Substitutions in a minibinder against a Sel1 repeat family protein

The target is a Sel1 repeat family protein from Betaproteobacteria: MKPRTVFLALAVFASSVVQAAPDDTSCTPEAVAALDARASQGDFRAQFWRGTQLKMGECGAKDIERANSLFRQSAAQAFPPAVHVLGVILRRDGKDGEAIKYFEQSAQLGYQAGFADLGFTYGL

The starting minibinder is: MSKEEEKEEIREAIEILKKIKKDLMKAFGEYAAEYFKQKKKDDENWEKLSEEEKKEAEERERIFTKGENSYIYIVWALEQAIKELEELLKQ

Backbone model:
Amino acid sequence: MKPRTVFLALAVFASSVVQAAPDDTSCTPEAVAALDARASQGDFRAQFWRGTQLKMGECGAKDIERANSLFRQSAAQAFPPAVHVLGVILRRDGKDGEAIKYFEQSAQLGYQAGFADLGFTYGL
Amino acid sequence: MSKEEEKEEIREAIEILKKIKKDLMKAFGEYAAEYFKQKKKDDENWEKLSEEEKKEAEERERIFTKGENSYIYIVWALEQAIKELEELLKQ
Repeated sequence: MKPRTVFLALAVFASSVVQAAPDDTSCTPEAVAALDARASQGDFRAQFWRGTQLKMGECGAKDIERANSLFRQSAAQAFPPAVHVLGVILRRDGKDGEAIKYFEQSAQLGYQAGFADLGFTYGL
Repeated sequence: MSKEEEKEEIREAIEILKKIKKDLMKAFGEYAAEYFKQKKKDDENWEKLSEEEKKEAEERERIFTKGENSYIYIVWALEQAIKELEELLKQ
């Protein structure tokens, strides 16, 4: 495997991650405030990560209602990871029929691994 | 470097990213299987768990959920990178 080929693969992948906007998800007050402000302004990537923090009570108190609201706002902007996360939330709540609709939607939006995750990760 | 040599390098990069994606999905699937086995035991025995054991179960769930959301994001980003490289081959 050529070092130049590995660098090309990593550079393209890093570019895709950077296009997702660097989301400082650290728990410093400045990082939390910045992420929260971006989420409130409609940044769908910030909505995804801030929703994750709130769901888990990371960097503060757990707030499930607001977390789900942020995931829905991000999904309404067709962000495929957020659409898929809504499906994961529903499946964890035992609502498999509803969850499948979100997994299908995330795959249609370009997250093709979403069907594999459904069959492999949650078919246990 | 000729155009064909550039395209071969792009094909090799695509295969690297596909292997990373496949290996990551397998590793996360194994982790998720272990997590859900433990969660099933915890849920079935919830009334018998001490407060410390309940806190440990909640911490495992917190860690797993963040890891799961990160995994979803990273796999999606890998798919976008593969798609970008595949578009370059069409030029």

All structures and all effects of substitutions described here are computational predictions, not measurements.

Trial 1 makes Val75Phe and Leu78Trp in the binder's second helix, where Val75 rests on target Tyr111 and Leu78 on target Phe13. Predicted affinity falls, so the starting design remains the parent, the design on which further substitutions are made. Both aromatic rings keep those partners, and Phe75 also reaches target Ala113, which binder Met25 no longer touches. The extra bulk may fit poorly here, though either substitution could be responsible.

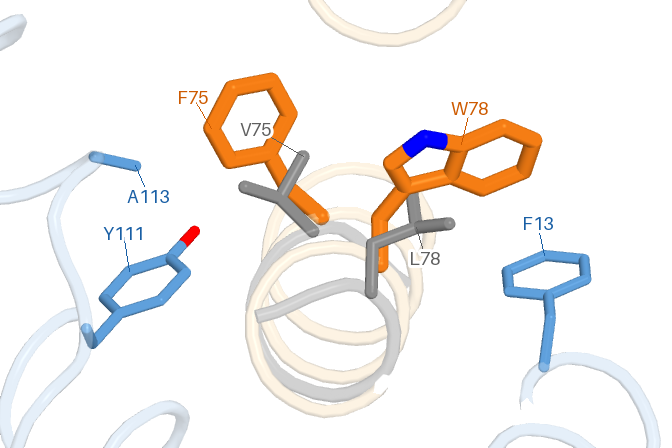
Val75Phe and Leu78Trp, with old side chains in gray, new ones in orange, and target Phe13, Tyr111 and Ala113 in blue. These views use one predicted model apiece and draw its polar contacts as dashes; the text follows the consensus of the predictions, so the two can differ.

Trial 2 combines Glu61Lys and Tyr73Arg on the same helix. Glu61 has no stable partner, whereas Tyr73 lies against target Ala20, Phe48, Trp49 and Phe79 and hydrogen bonds to the Ala20 backbone. The pair is predicted to be severely damaging and is dropped. The binder can no longer be placed reliably, so there are no new contacts to read. The likelier culprit is Arg73, which puts a flexible, charged chain where a ring lay among aromatic residues.

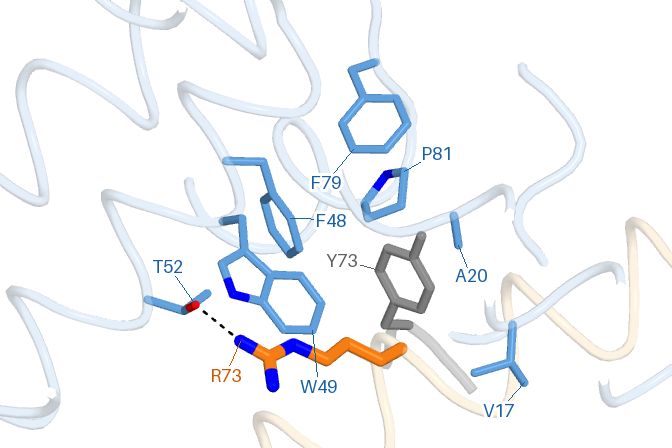
Tyr73Arg with target Ala20, Phe48, Trp49 and Phe79.

Trial 3 changes one residue, Trp76Tyr, where the second helix sets an indole against target Phe79, Pro80, Pro81 and Tyr111. The modelled interface deteriorates, and tryptophan stays. Tyrosine keeps the prolines and Tyr111 but exchanges Phe79 for Ala20, while binder Thr65 loses target Met56. Prolines stack well on aromatic faces, and the broader indole probably covers this patch better.

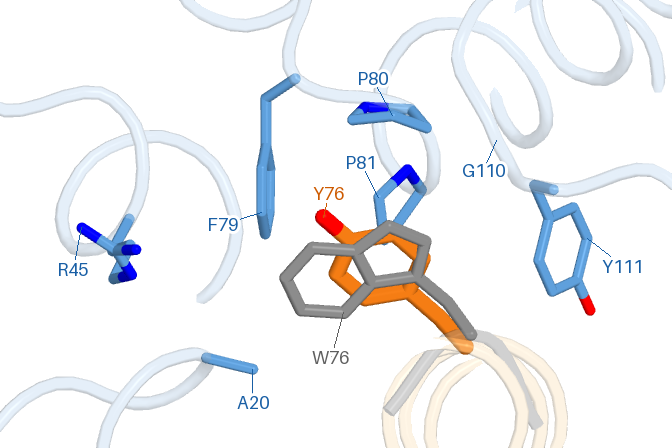
Trp76Tyr with target Ala20, Phe79, Pro80, Pro81 and Tyr111.

Trial 4 pairs Met25Lys in the first helix with Ala81Thr in the second. Met25 touches target Ala113, and Ala81 touches target Val12 and Phe13. Predicted affinity rises, and both substitutions enter the parent. Thr81 keeps the alanine's packing and adds a hydrogen bond to target Ser16, while Lys25 finds no steady partner and the first helix sheds some packing on target Leu8 and Ala9. The new hydrogen bond is a plausible reason, but its effect cannot be separated from that of replacing the methionine.

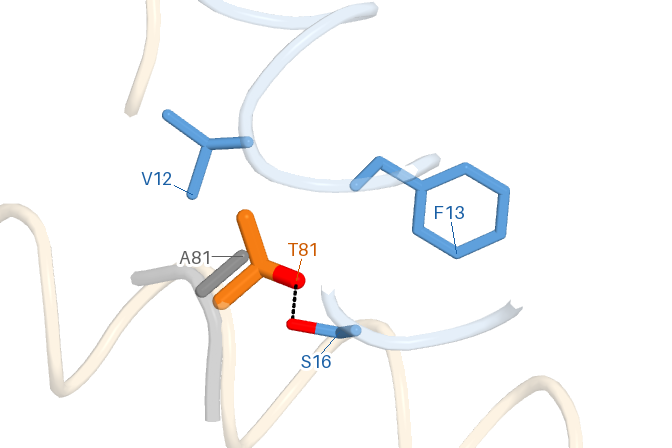
Ala81Thr beside target Val12, Phe13 and Ser16.

Trial 5 puts Glu9Ile and Lys25Val into the first helix. Glu9 forms a salt bridge with target Arg4, and Lys25 has no consistent contact. Predicted affinity is essentially unchanged, so the parent is retained. Ile9 gives up the salt bridge and leans on target Leu8, while Val25 stays clear of the target. Either that ion pair is worth little or the hydrophobic contact makes up for it.

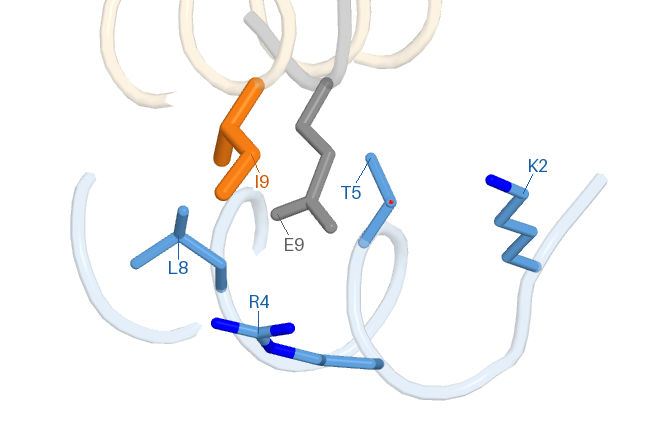
Glu9Ile with target Lys2, Arg4, Thr5 and Leu8.

Trial 6 introduces Ala13Gly, where the first helix meets target Ala9, and Leu78Met, where the second meets target Phe13. The substitutions are predicted to be tolerated but are not carried forward. Gly13 only grazes target Thr5 and Ala9, Met78 still lies on Phe13, and the binder's contacts with target Tyr122 disappear. A flexible methionine seems able to stand in for leucine, and the Tyr122 contacts look dispensable.

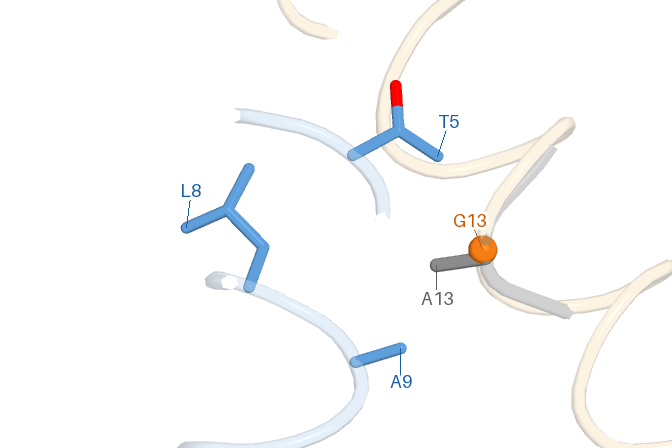
Ala13Gly near target Thr5, Leu8 and Ala9.

Trial 7 makes Asn69Tyr and Ala77Glu in the second helix. Asn69 touches target Phe48 and hydrogen bonds to Thr52, while Ala77 only brushes target Phe13, Ser16 and Val17. The modelled interface improves, and this design becomes the parent. Tyr69 spreads across target Thr52, Lys55, Phe71 and Val85. Glu77 packs against target Phe13, hydrogen bonds to Ser16 and forms a salt bridge with Arg45, and binder Thr65 gains a hydrogen bond to target Arg92. Both larger side chains appear to fill underused space, so either could account for the gain.

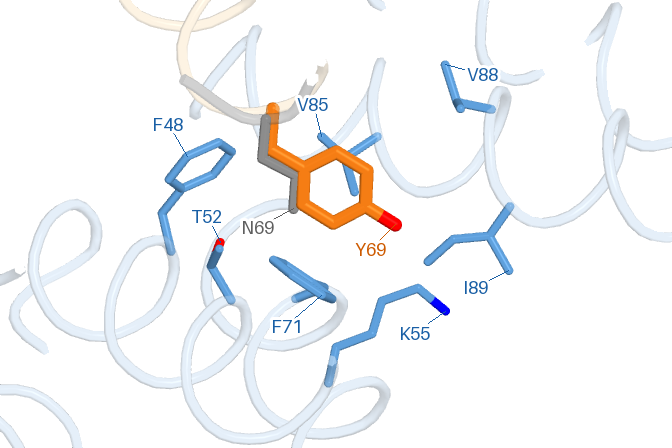
Asn69Tyr with target Phe48, Thr52, Lys55, Phe71 and Val85.

Trial 8 tests Val75Met and Glu77Leu, replacing the valine on target Tyr111 and the glutamate that engages target Phe13, Ser16 and Arg45. Predicted affinity holds level, and the parent stands. Met75 keeps Tyr111 and extends to target Ala113. Leu77 trades the polar bonds for packing on target Phe13, Val17 and Ala20. Because its surroundings are partly polar and partly hydrophobic, position 77 can probably be satisfied by either chemistry.

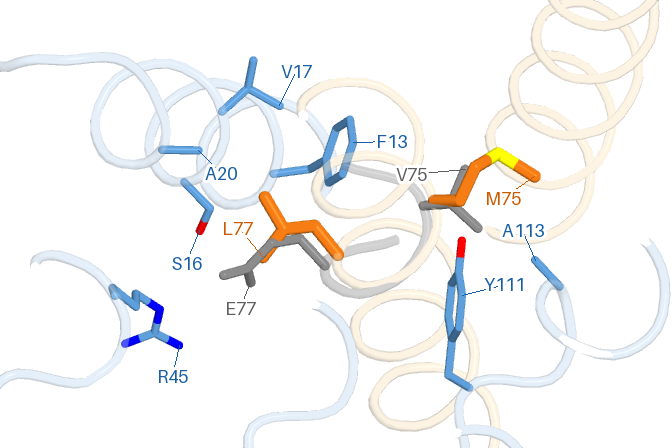
Glu77Leu and Val75Met with target Phe13, Ser16, Val17, Ala20, Arg45, Tyr111 and Ala113.

Trial 9 joins Trp76Tyr with Glu77Pro. In this parent Trp76 covers target Arg45, Phe79, Pro80, Pro81 and Tyr111, and Glu77 contacts target Phe13, Ser16 and Arg45. Predicted affinity decreases, and neither substitution is kept. Tyr76 picks up target Gly110 but leaves Arg45, Pro77 touches only target Ala20, and binder Tyr73 loses a hydrogen bond to Arg45. Trp76Tyr was already unfavorable alone, and proline, which lacks the amide hydrogen that helical hydrogen bonding uses, may add to the cost.

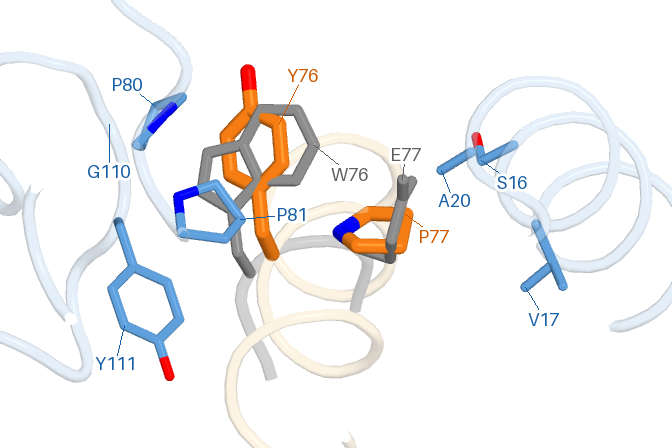
Trp76Tyr and Glu77Pro with target Ala20, Pro80, Pro81, Gly110 and Tyr111.

Trial 10 is Ser70Ala, at a second-helix position that just skims target Trp49. The modelled interface is neither better nor worse, and the parent keeps its serine. Alanine makes the same glancing contact, which suggests that the hydroxyl contributes little.

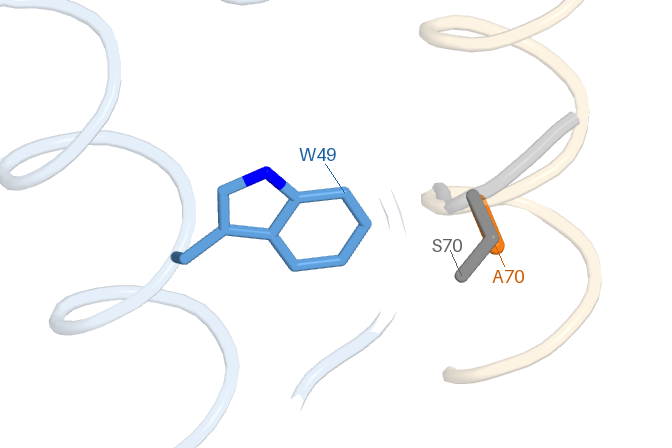
Ser70Ala next to target Trp49.

Trial 11 makes Gly67Asp in the second helix, where the glycine has no regular contact with the target. Predicted affinity hardly moves, so the parent is unchanged. The binder does shift, however. Asp67 forms a salt bridge with target Arg4 and touches Phe7, binder Ile20 and Leu24 gain packing near the target's N terminus, and binder Leu78 comes off target Phe13. The gains and losses of this rearrangement may roughly cancel.

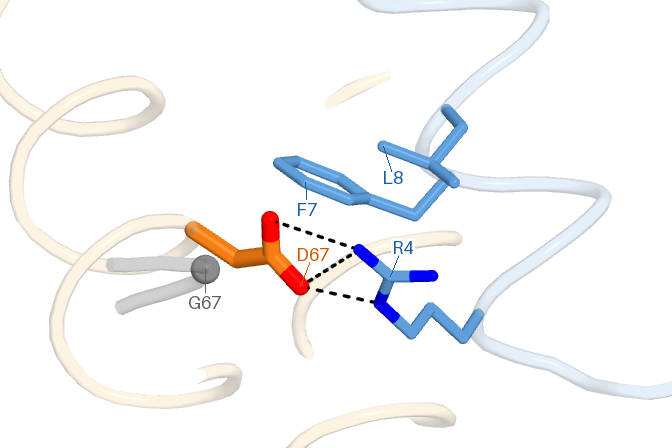
Gly67Asp with target Arg4, Phe7 and Leu8.

Trial 12 reverses a charge with Lys83Asp, toward the end of the second helix, where the lysine hydrogen bonds to the backbone of target Gly110. The change is predicted to be tolerated and is not adopted. Asp83 makes no lasting contact. A hydrogen bond from a mobile lysine at the rim competes with water, which may be why it is so easily given up.

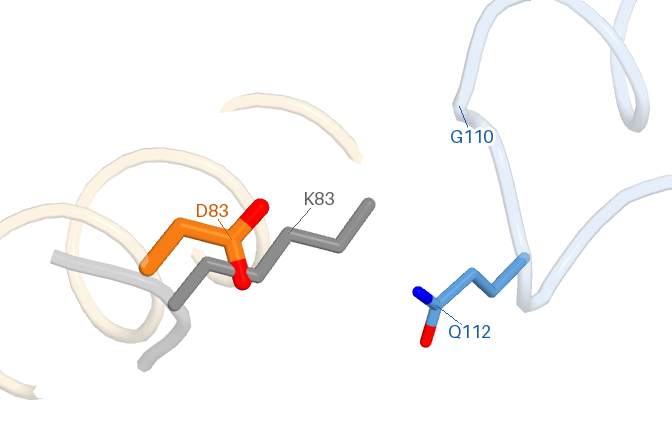
Lys83Asp near target Gly110 and Gln112.

Trial 13 places aromatic rings on the first helix through Glu12Trp and Lys25Tyr. Glu12 has only a marginal contact with target Lys2, as Lys25 does with target Ala113. There is no appreciable change in predicted affinity, and the parent carries on. Trp12 finds no steady partner, and Tyr25 merely grazes target Ala116 and Phe120. Neither ring seems to become buried enough to matter.

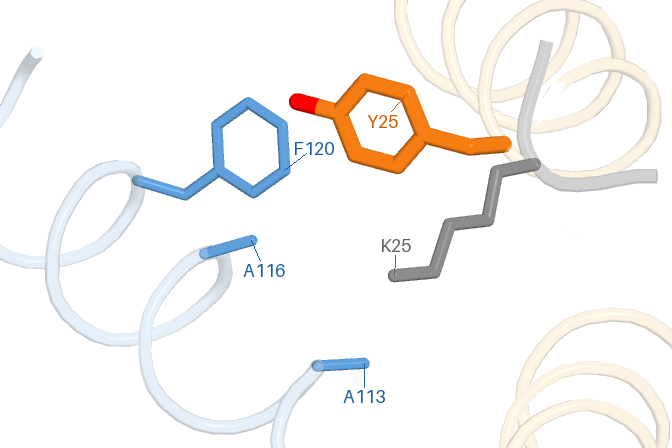
Lys25Tyr with target Ala113, Ala116 and Phe120.

Trial 14 combines Phe36Leu in the first helix with Lys66Arg in the second. Phe36 lies against target Arg92, while Lys66 touches target Met56 and forms a salt bridge with Glu58. The pair is predicted to be neutral and is left out. Leu36 touches target Thr121 instead, and Arg66 preserves the lysine's interactions while reaching target Thr52. Either basic residue apparently serves opposite Glu58.

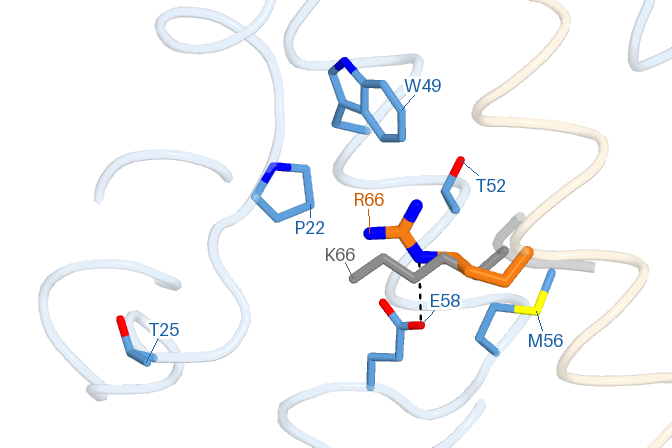
Lys66Arg with target Thr52, Met56 and Glu58.

Trial 15 makes Tyr73Asp and Leu78Phe. Tyr73 sits among target Ala20, Arg45, Phe48, Trp49 and Phe79 and hydrogen bonds to Arg45, while Leu78 rests on target Phe13. Together they are predicted to be damaging, and the parent is retained. Phe78 still meets Phe13, but Asp73 keeps only Phe48. Losing the ring at 73 probably leaves the aromatic patch uncovered, in line with trial 2, although a cost from the larger residue at 78 would also fit trial 1.

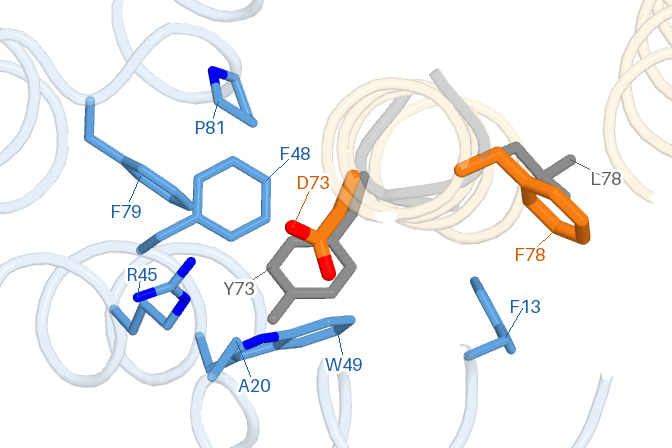
Tyr73Asp and Leu78Phe with target Phe13, Arg45, Phe48, Trp49 and Phe79.

Trial 16 introduces Ile16Val and Glu77Val. Ile16, in the first helix, touches target Met1 and Val6, and Glu77 has its contacts with target Phe13, Ser16 and Arg45. Predicted affinity stays about the same, and neither valine is taken up. Val16 loses steady contact, Val77 keeps only Phe13, and the hydrogen bond from binder Tyr73 to Arg45 goes too. This argues that the polar network around Arg45 is optional, and points indirectly to Tyr69 as the more useful substitution of trial 7.

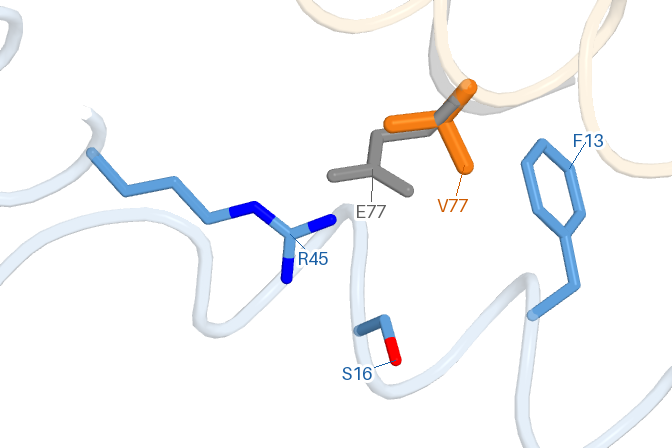
Glu77Val with target Phe13, Ser16 and Arg45.

Trial 17 adds a hydroxyl through Phe64Tyr, on a second-helix ring that lightly touches target Arg92. The modelled interface is about as good as before, so phenylalanine stays. Tyr64 settles more fully against Arg92, and binder Ala32 meets target Thr121. These contacts do not explain why no gain follows.

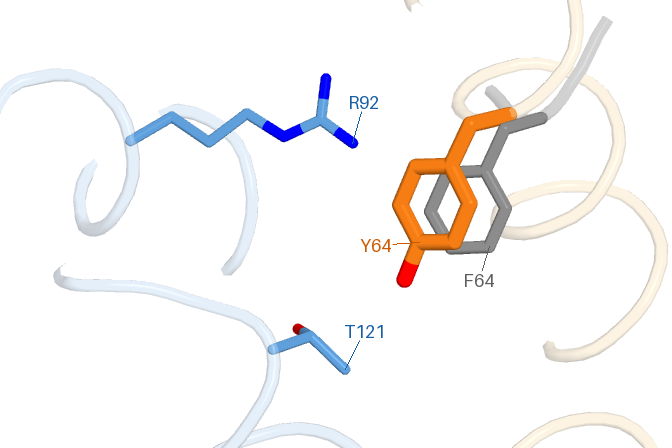
Phe64Tyr beside target Arg92 and Thr121.

Trial 18 removes a charge with Glu79Gln. This second-helix glutamate lies on target Tyr111 and Gln112 and hydrogen bonds to the backbone of Gln112 and Ala113. The substitution is predicted to be advantageous and joins the parent. Gln79 now hydrogen bonds to the backbone of target Gly110 and Gln112, and binder Trp76 gains contact with Gly110. A carboxylate can only accept hydrogen bonds, whereas an amide can also donate them, which likely suits a loop presenting both carbonyl and NH groups. Glutamine should also cost less to take out of water.

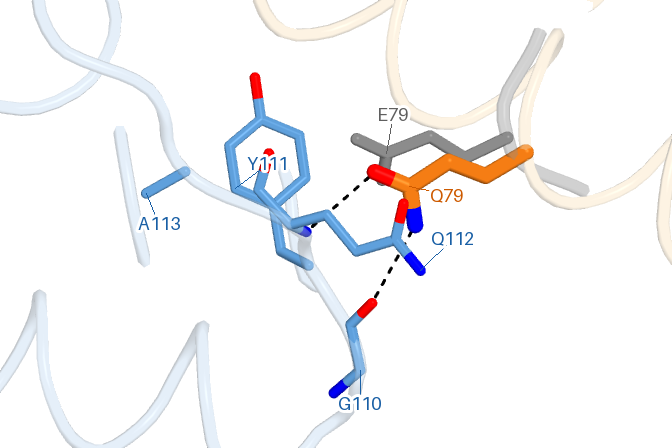
Glu79Gln with target Gly110, Tyr111, Gln112 and Ala113.

Trial 19 restores two starting residues through Lys25Met and Tyr69Asn. In this parent Lys25 hydrogen bonds to the backbone of target Gln112, and Tyr69 contacts target Phe48, Thr52, Lys55, Phe71 and Val85. Predicted affinity falls, and both reversions are discarded. Met25 scarcely reaches target Ala113. Asn69 recovers its hydrogen bond to Thr52 but leaves Lys55, Phe71 and Val85, and binder Thr65 loses its bond to target Arg92. Loss of the tyrosine's broad packing is the likeliest cause, though position 25 may contribute.

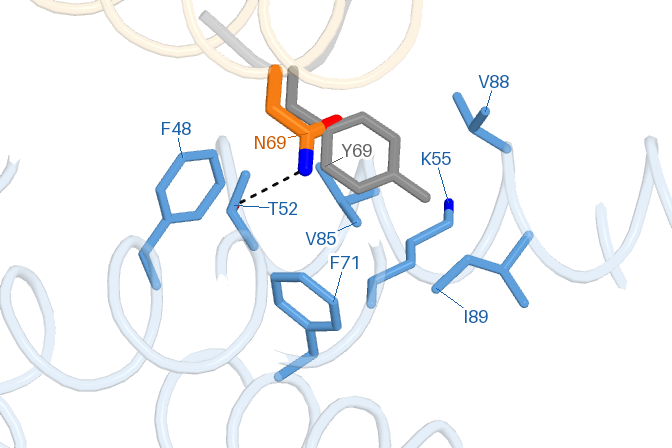
Tyr69Asn with target Phe48, Thr52, Lys55, Phe71 and Val85.

The best design overall comes from trial 18 and carries Met25Lys, Asn69Tyr, Ala77Glu, Glu79Gln and Ala81Thr. Its interface is modelled with confidence, and its predicted affinity is far above that of the starting design.

Its sequence is: MSKEEEKEEIREAIEILKKIKKDLKKAFGEYAAEYFKQKKKDDENWEKLSEEEKKEAEERERIFTKGEYSYIYIVWELQQTIKELEELLKQ

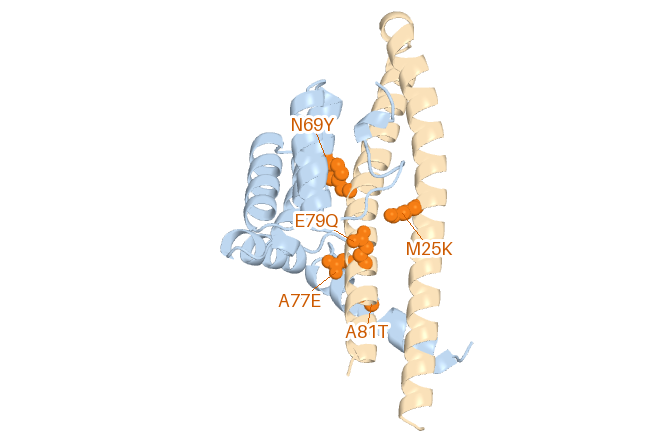
The whole final complex, with the target in pale blue, the binder in pale orange and the side chains that differ from the start as orange spheres.

For this target, the predictions favor an interface carried by the binder's second helix, with a stripe of aromatic residues at 69, 73 and 76. Tyr69 reaches toward target Phe71 and Val85, Tyr73 sits among target Phe48, Trp49 and Phe79, and Trp76 covers target Pro80, Pro81 and Tyr111. Of these, only position 76 is tested alone, so the preferences at 69 and 73 are inferred from paired substitutions. Beside the stripe, position 79 does better with neutral glutamine than with glutamate against the target backbone at Gly110 and Gln112.

Around that core, the predictions support moderately sized, nonaromatic hydrophobic residues at binder positions 75 and 78, and lysine or arginine at 66 opposite target Glu58. Thr81 and Lys25 help when introduced together, though position 25 also accepts valine or tyrosine. Position 77 accepts glutamate, leucine or valine, all of which touch target Phe13. Most changes to the first helix or the rim make little difference, even when they make or break a salt bridge. The predictions argue against shrinking Trp76 to tyrosine and, with the caution due to paired substitutions, against a charged residue at 73, asparagine at 69, proline at 77 and aromatic bulk at 75 or 78.